Student: The site on this target features a phenylalanine at the end of a helix, just before a leucine and two prolines. The protein is a DUF2267 domain-containing protein from Corallococcus, and the binder is a 91-residue minibinder.

Target: MAQAHETEAEKQARHERRHDAHLRATYAAFLKHLTEVSGLPPKLAESAAVSVLGALERRILPEGARNLEAQLPRLLVAFLPPLEERTPRLQRFGREALVESVAEDLEMPVDHAELVVRAVLRAFQDQISEGEADKVASNLPADLQALWRLTQ

Starting binder: EEEEEEDDDDDEEERERGLRALFRYYYALVRRLENGEPDPEGEEFAGMTPDEREAKIMEKVREQPGPSDDDKELFMRVFRMELRRLRRRQA

Here is the predicted structure of the unmutated complex.
Amino acid sequence: MAQAHETEAEKQARHERRHDAHLRATYAAFLKHLTEVSGLPPKLAESAAVSVLGALERRILPEGARNLEAQLPRLLVAFLPPLEERTPRLQRFGREALVESVAEDLEMPVDHAELVVRAVLRAFQDQISEGEADKVASNLPADLQALWRLTQ
Amino acid sequence: EEEEEEDDDDDEEERERGLRALFRYYYALVRRLENGEPDPEGEEFAGMTPDEREAKIMEKVREQPGPSDDDKELFMRVFRMELRRLRRRQA
Repeated sequence: MAQAHETEAEKQARHERRHDAHLRATYAAFLKHLTEVSGLPPKLAESAAVSVLGALERRILPEGARNLEAQLPRLLVAFLPPLEERTPRLQRFGREALVESVAEDLEMPVDHAELVVRAVLRAFQDQISEGEADKVASNLPADLQALWRLTQ
Repeated sequence: EEEEEEDDDDDEEERERGLRALFRYYYALVRRLENGEPDPEGEEFAGMTPDEREAKIMEKVREQPGPSDDDKELFMRVFRMELRRLRRRQA
């Protein structure tokens, strides 16, 4: 009986192909979902996701930010400055400041930016575990918690 | 031994790490240049306005042999956005 045995070279090539497909599928699936929820063109949706994530992480402790990033697509996280450079100290600001920051980043009216923020937060929550979503919410001031919990 | 062939996350982590390192390199370079700090790589940017520096960095990113075109495009959009944030804080 002849056994078909994969060579080490074939095994490595399959591994690399699967790895690349996983990365693209995870990010692509996230981006597709975000564009559907937000109605944004894909390129703007990408910028929105990074803008919102960066702003949100300024409001949570660095360990919480690392845990959140571990559940998000790696390509989204790759384009953030080091946590130490983003918020050397924990800054306290609420919903209005977060939305204004995103509006400036995306060069859009504040009212439109609020809708975008809600869509992005929903997409993040759809991607991460319920336990992590609860931890993120617990680190936010009440008006941001309300925004986080009402993004359905 | 065959159980170790499932370390797909290490390869993804390496690609992500490379893109992140590139991003942080240019972000730190711009920050030092904006603060007037010495930087051996910064001589190439001497006399440039902030907009000229940004354009030169974008050119260098486009010329990188490793990242895909999609990764480069995302890099350039996000990097531009982060630079504008940096300038707003310093203004």

How do they meet?

Tutor: Binder helices 1 and 4 both reach that phenylalanine, the target's Phe79, and helix 4 also pairs with charged target residues such as Lys43 and Asp105. All structures and binding changes here come from computer prediction, not lab measurement.

Student: The first trial swaps two binder residues, p.Phe23Trp and p.Leu74Met. What happens?

Tutor: Predicted affinity rises sharply, and this becomes the reference, the best design so far. Phe23 met only the target's Phe79. Trp23 lies against the target's Phe79 through Pro82 and hydrogen-bonds to the backbone of Ala78 and Leu80. Its broad ring and NH donor plausibly suit that surface. Met74 also reaches further, adding the target's Ser47 and Val50, and the pose shifts, so neither swap gets sole credit.

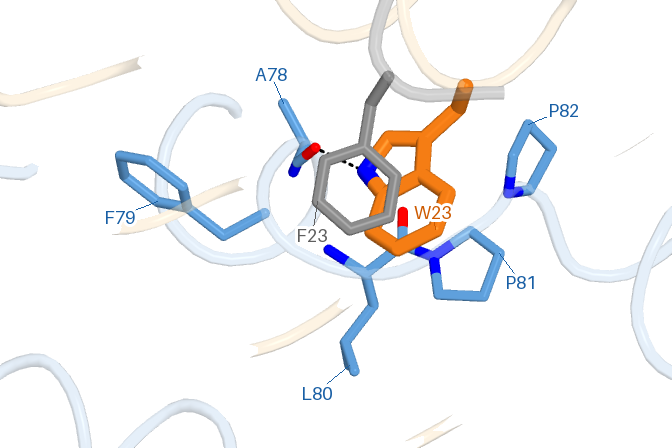
The p.Phe23Trp swap beside target residues Ala78 to Pro82, with the old side chain gray, the new one orange and the target blue. Here and below, any dashes link polar atoms that lie close in one sampled model; some don't hold up in repeat predictions, and the text doesn't count them.

Student: With both carried forward, what about p.Arg31Ser, p.Asp71Phe, p.Met81Leu and p.Arg89Thr?

Tutor: That is a poorer predicted binder. Ser31 loses arginine's salt bridge and backbone hydrogen bond to the target's Glu85. Phe71 gains packing on the target's Leu75 and Phe79, Leu81 stays against its Asp105, and Thr89 removes a positive charge near its Arg58 and Arg89. The lost Glu85 contacts may outweigh those apparent gains.

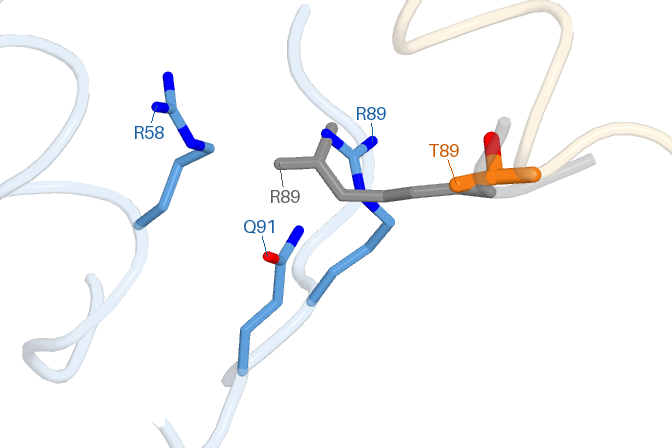
The binder's p.Arg89Thr swap near target Arg58, Arg89 and Gln91.

Student: And p.Met48Leu with p.Val78Ala?

Tutor: Predicted affinity holds about level. Binder position 48 is in a loop, without lasting target contact either way. Val78 rested on the target's Val50, while the smaller Ala78 only grazes Val50 and Phe79, so that packing seems dispensable.

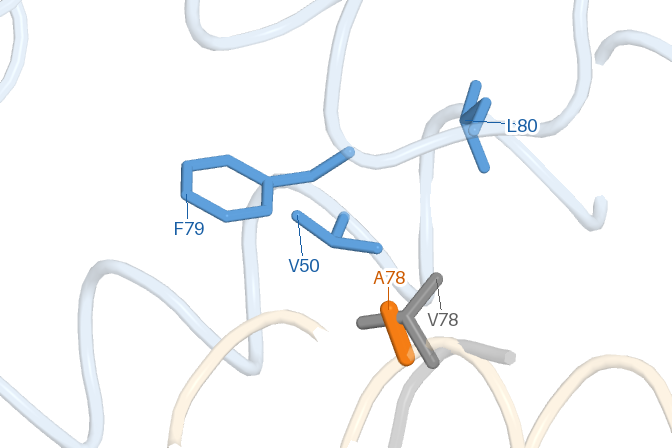
The p.Val78Ala swap near target Val50, Phe79 and Leu80.

Student: What if p.Val78Ala comes with p.Asp8Glu, p.Glu16Ala and p.Tyr26Phe?

Tutor: The prediction again hardly moves. The binder's Ala16 gives up a salt bridge to the target's Arg74 and settles against Leu75. The longer Glu8 reaches the target's Thr26, while binder position 26 stays out of contact. The Arg74 bridge looks nonessential, though new contacts may compensate.

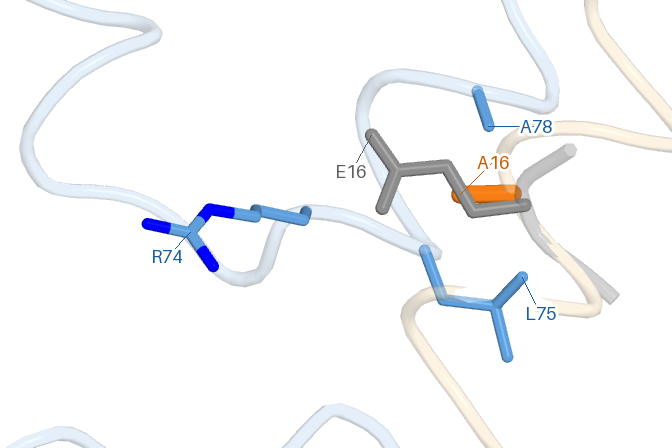
The p.Glu16Ala swap near target Arg74, Leu75 and Ala78.

Student: How do p.Glu16Asp and p.Arg85Asp fare?

Tutor: Predicted affinity falls. The shorter Asp16 keeps the bridge to the target's Arg74 but loses packing there and on Ala78. The binder's Asp85 pairs with the target's Arg58, giving up arginine's bonds to Ser101 and Asp105. An acid may be unwelcome so near Asp105, but either swap could be responsible.

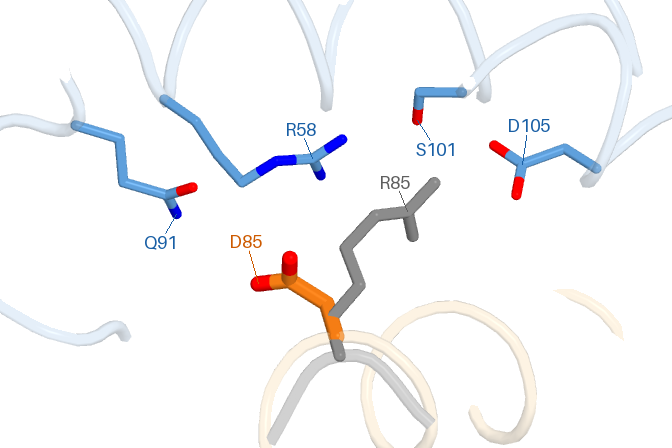
The p.Arg85Asp swap among target Arg58, Gln91, Ser101 and Asp105.

Student: Next comes p.Glu16Asp with p.Asp70Glu, p.Val78Leu and p.Arg89Glu.

Tutor: This too is a poorer predicted binder. Leu78 extends beyond the target's Val50 to Glu46, Ser47 and Phe79, but the pose shifts. Asp16 and Glu70 lack the former bridges to the target's Arg74 and Lys43, and Glu89 finds no partner. The binder's Glu12 also loses its backbone hydrogen bonds to the target. Extra bulk may displace the binder, though that is only an inference.

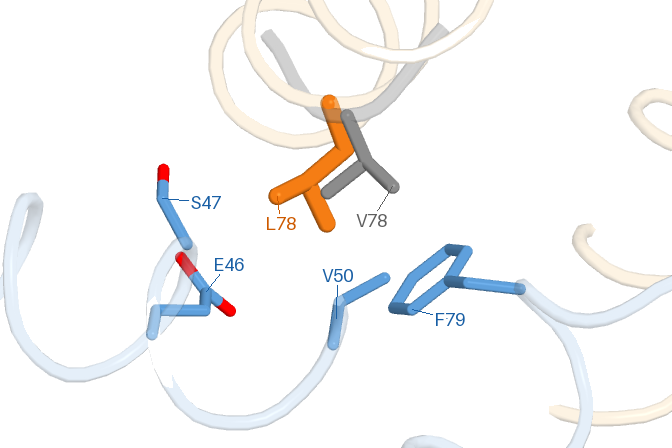
The p.Val78Leu swap near target Glu46, Ser47, Val50 and Phe79, with the old binder overlaid on the new pose.

Student: What about p.Arg15Lys, p.Arg20Ser, p.Asp71Thr and p.Arg89Met?

Tutor: Predicted affinity falls steeply. Lys15 still lies against the target's Leu75, and Met89 trades like-charge neighbors for packing on its Thr87. Ser20 and Thr71 lose only faint contacts, with the target's Arg74, Ala78 and Phe79. These small changes don't explain so large a drop.

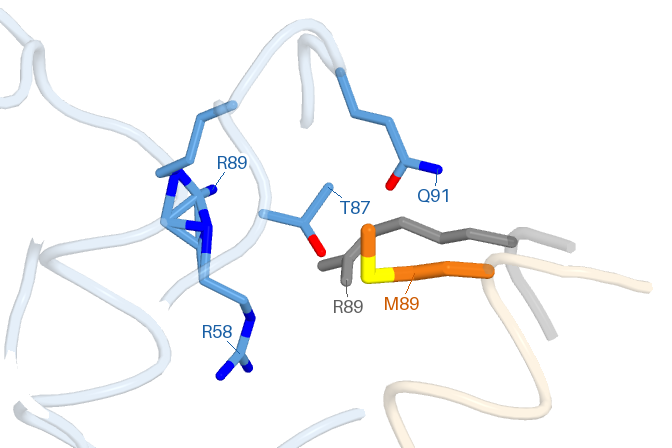
The binder's p.Arg89Met swap near target Arg58, Thr87, Arg89 and Gln91.

Student: And p.Asp9Glu with p.Asp51Glu?

Tutor: Predicted binding is essentially unchanged. An extra methylene lets the binder's Glu9 rest on the target's Thr26, which aspartate only brushed. Position 51, in binder helix 3, stays clear of the target.

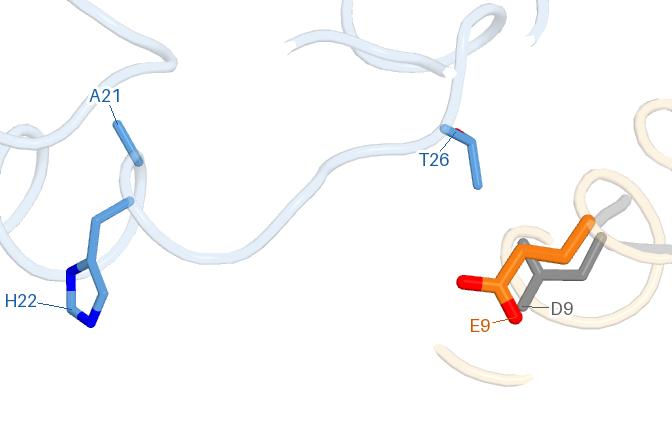
The p.Asp9Glu swap near target Ala21, His22 and Thr26.

Student: Suppose p.Asp9Glu is paired with p.Leu86Ile instead.

Tutor: It is neither a better nor a poorer predicted binder. Glu9 again meets the target's Thr26, and Ile86 loses a glancing contact with its Thr87. The bridge from binder Arg31 to target Glu85 also disappears, so losing that bridge alone probably doesn't explain the earlier decline with Ser31.

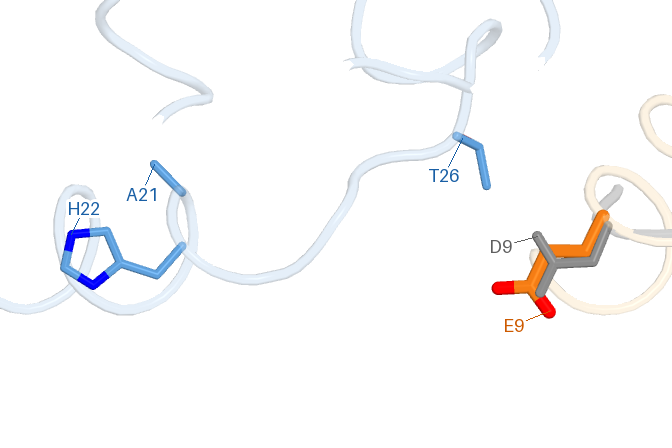
The p.Asp9Glu swap with target Ala21, His22 and Thr26.

Student: What do p.Tyr27Leu and p.Val61Ile do?

Tutor: They leave predicted affinity about where it was. The binder's Tyr27 spanned the target's Pro81 and Glu85, whereas leucine keeps only Glu85. Position 61 makes no lasting target contact. An aromatic ring seems optional at binder position 27.

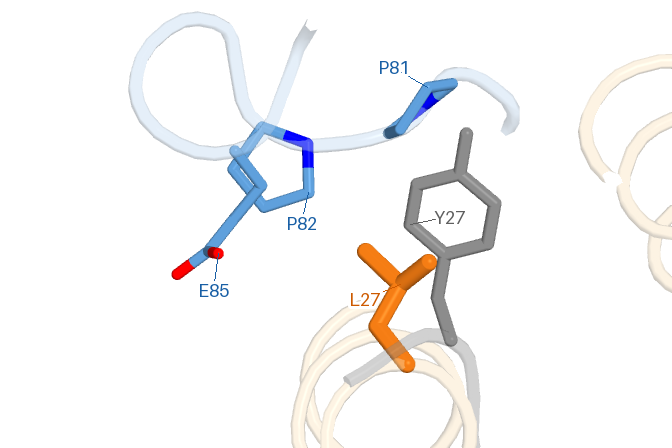
The binder's p.Tyr27Leu swap beside target Pro81, Pro82 and Glu85.

Student: How about p.Asp9Glu with p.Glu12Asp?

Tutor: There is no real change in predicted affinity. The shorter Asp12 keeps a hydrogen bond to the target's Tyr27 backbone and contact with Leu75, but loses the bond to Ala28 and packing on Thr26 and Tyr27. Glu9 only skims the target's Thr26. This end of helix 1 appears forgiving.

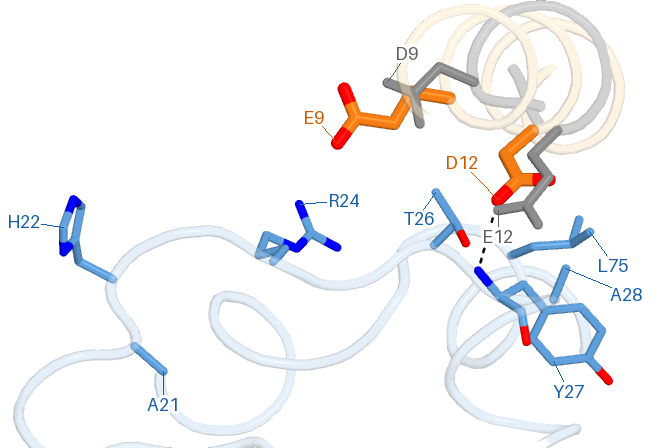
The p.Glu12Asp and p.Asp9Glu swaps near target residues including Thr26, Tyr27, Ala28 and Leu75.

Student: Then p.Arg85Gln and p.Arg89Ala?

Tutor: Predicted binding stays much the same. Both swaps remove positive charge near the target's Arg58, but Gln85 also forfeits the bonds to its Ser101 and Asp105. Less repulsion may offset less attraction.

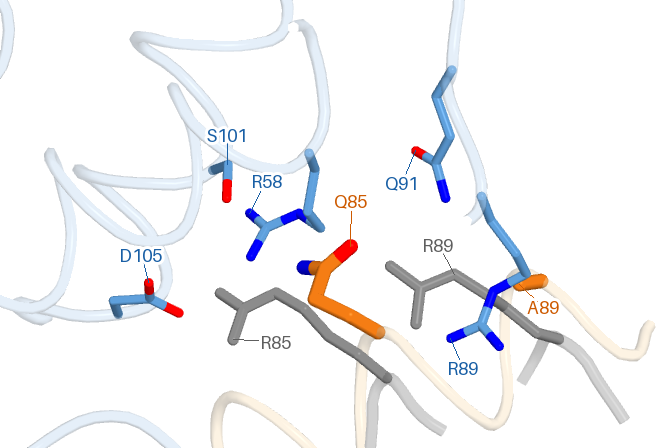
The p.Arg85Gln and p.Arg89Ala swaps near target Arg58, Arg89, Gln91, Ser101 and Asp105.

Student: This trial combines p.Glu12Tyr, p.Glu73Lys, p.Met74Ser and p.Arg85Ile.

Tutor: It roughly matches the reference in predicted affinity. Tyr12 replaces backbone hydrogen bonds with packing on the target's Tyr27 and Ala28, and keeps Leu75. Ser74 retains only the target's Phe79, Ile85 only its Arg58, and Lys73 has no steady partner. A new bridge from binder Arg15 to target Glu46 may help cover the losses.

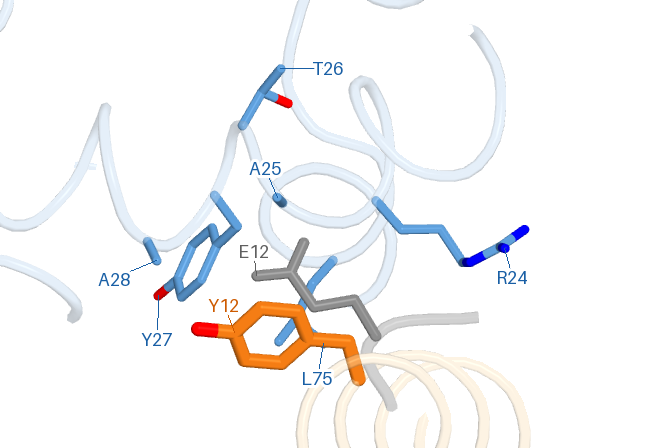
The p.Glu12Tyr swap beside target Arg24 to Ala28 and Leu75.

Student: What follows from p.Trp23Ile and p.Asp71Val?

Tutor: The result is a far poorer predicted binder. Ile23 keeps none of tryptophan's contacts with the target's Ala78 through Pro82, and the pose shifts, although Val71 packs against Phe79. Isoleucine has neither the flat ring nor a side-chain donor, which makes it the likelier cause, though it isn't tested alone.

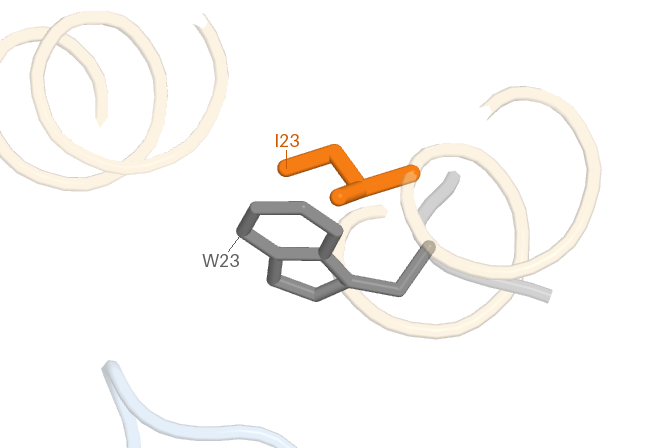
The p.Trp23Ile swap, with the old binder overlaid on the new pose and no target residue near enough to draw.

Student: And p.Asp11Arg, p.Glu14Arg, p.Val61Ile and p.Met74Leu?

Tutor: Predicted affinity rises, and all four carry into a new reference. Leu74, the starting residue, keeps the target's Glu46, Ser47 and Phe79 but lets go of Val50. The others make no lasting target contact, so the contacts don't account for the gain. The arginines might ease repulsion along the binder's very acidic first helix, but that is conjecture.

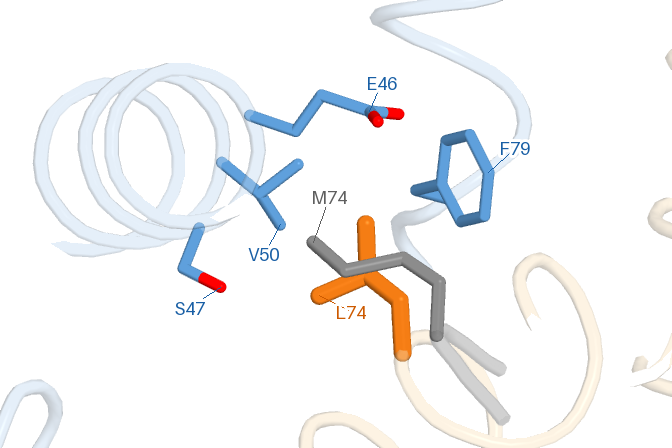
The p.Met74Leu swap near target Glu46, Ser47, Val50 and Phe79.

Student: From there, what about p.Glu2Gln, p.Leu19Met, p.Asp71Ser and p.Leu86Met?

Tutor: That makes a poorer predicted binder. Met19 adds the target's Leu75 to leucine's contacts with Ala78 and Phe79, and Ser71 still meets Phe79. Gln2 stays away from the target, and Met86 loses a marginal contact with its Thr87. No lost contact clearly explains the fall.

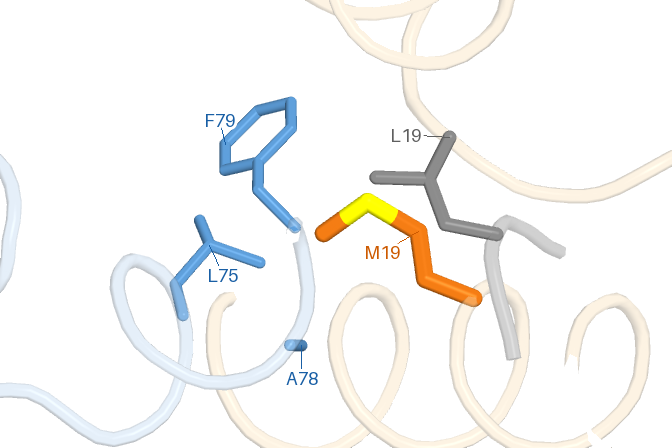
The p.Leu19Met swap beside target Leu75, Ala78 and Phe79.

Student: Which design comes out best?

Tutor: The one carrying p.Asp11Arg, p.Glu14Arg, p.Phe23Trp and p.Val61Ile, with Leu74 restored. It is a far better predicted binder than the start, and its modelled interface is confident.

Final binder: EEEEEEDDDDREERRERGLRALWRYYYALVRRLENGEPDPEGEEFAGMTPDEREAKIMEKIREQPGPSDDDKELFMRVFRMELRRLRRRQA

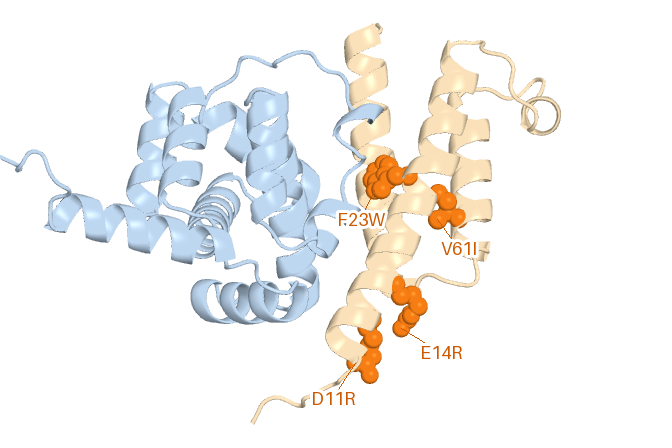
The final complex, with the target pale blue, the binder pale orange and side chains that differ from the start as orange spheres.

Student: So what does this target want from a binder?

Tutor: Above all, the predictions favor tryptophan at binder position 23, covering the target's Phe79 through Pro82 and hydrogen-bonding to the nearby backbone. Binder Leu19 and Leu74 add nonpolar packing around Phe79. Around that core, binder Glu12 bonds to the target's backbone, while Glu16, Arg31, Asp70 and Glu82 pair with the target's Arg74, Glu85, Lys43 and Arg58, respectively.

Binder positions 9, 12 and 27 tolerate the substitutions tried, 78 accepts alanine, and 85 accepts uncharged side chains. The predictions argue against isoleucine at 23 and, less firmly, aspartate at 16 or 85 and leucine at 78. They also favor keeping Asp71, since every design replacing it is a poorer predicted binder. Each of those warnings rests on swaps made in combination.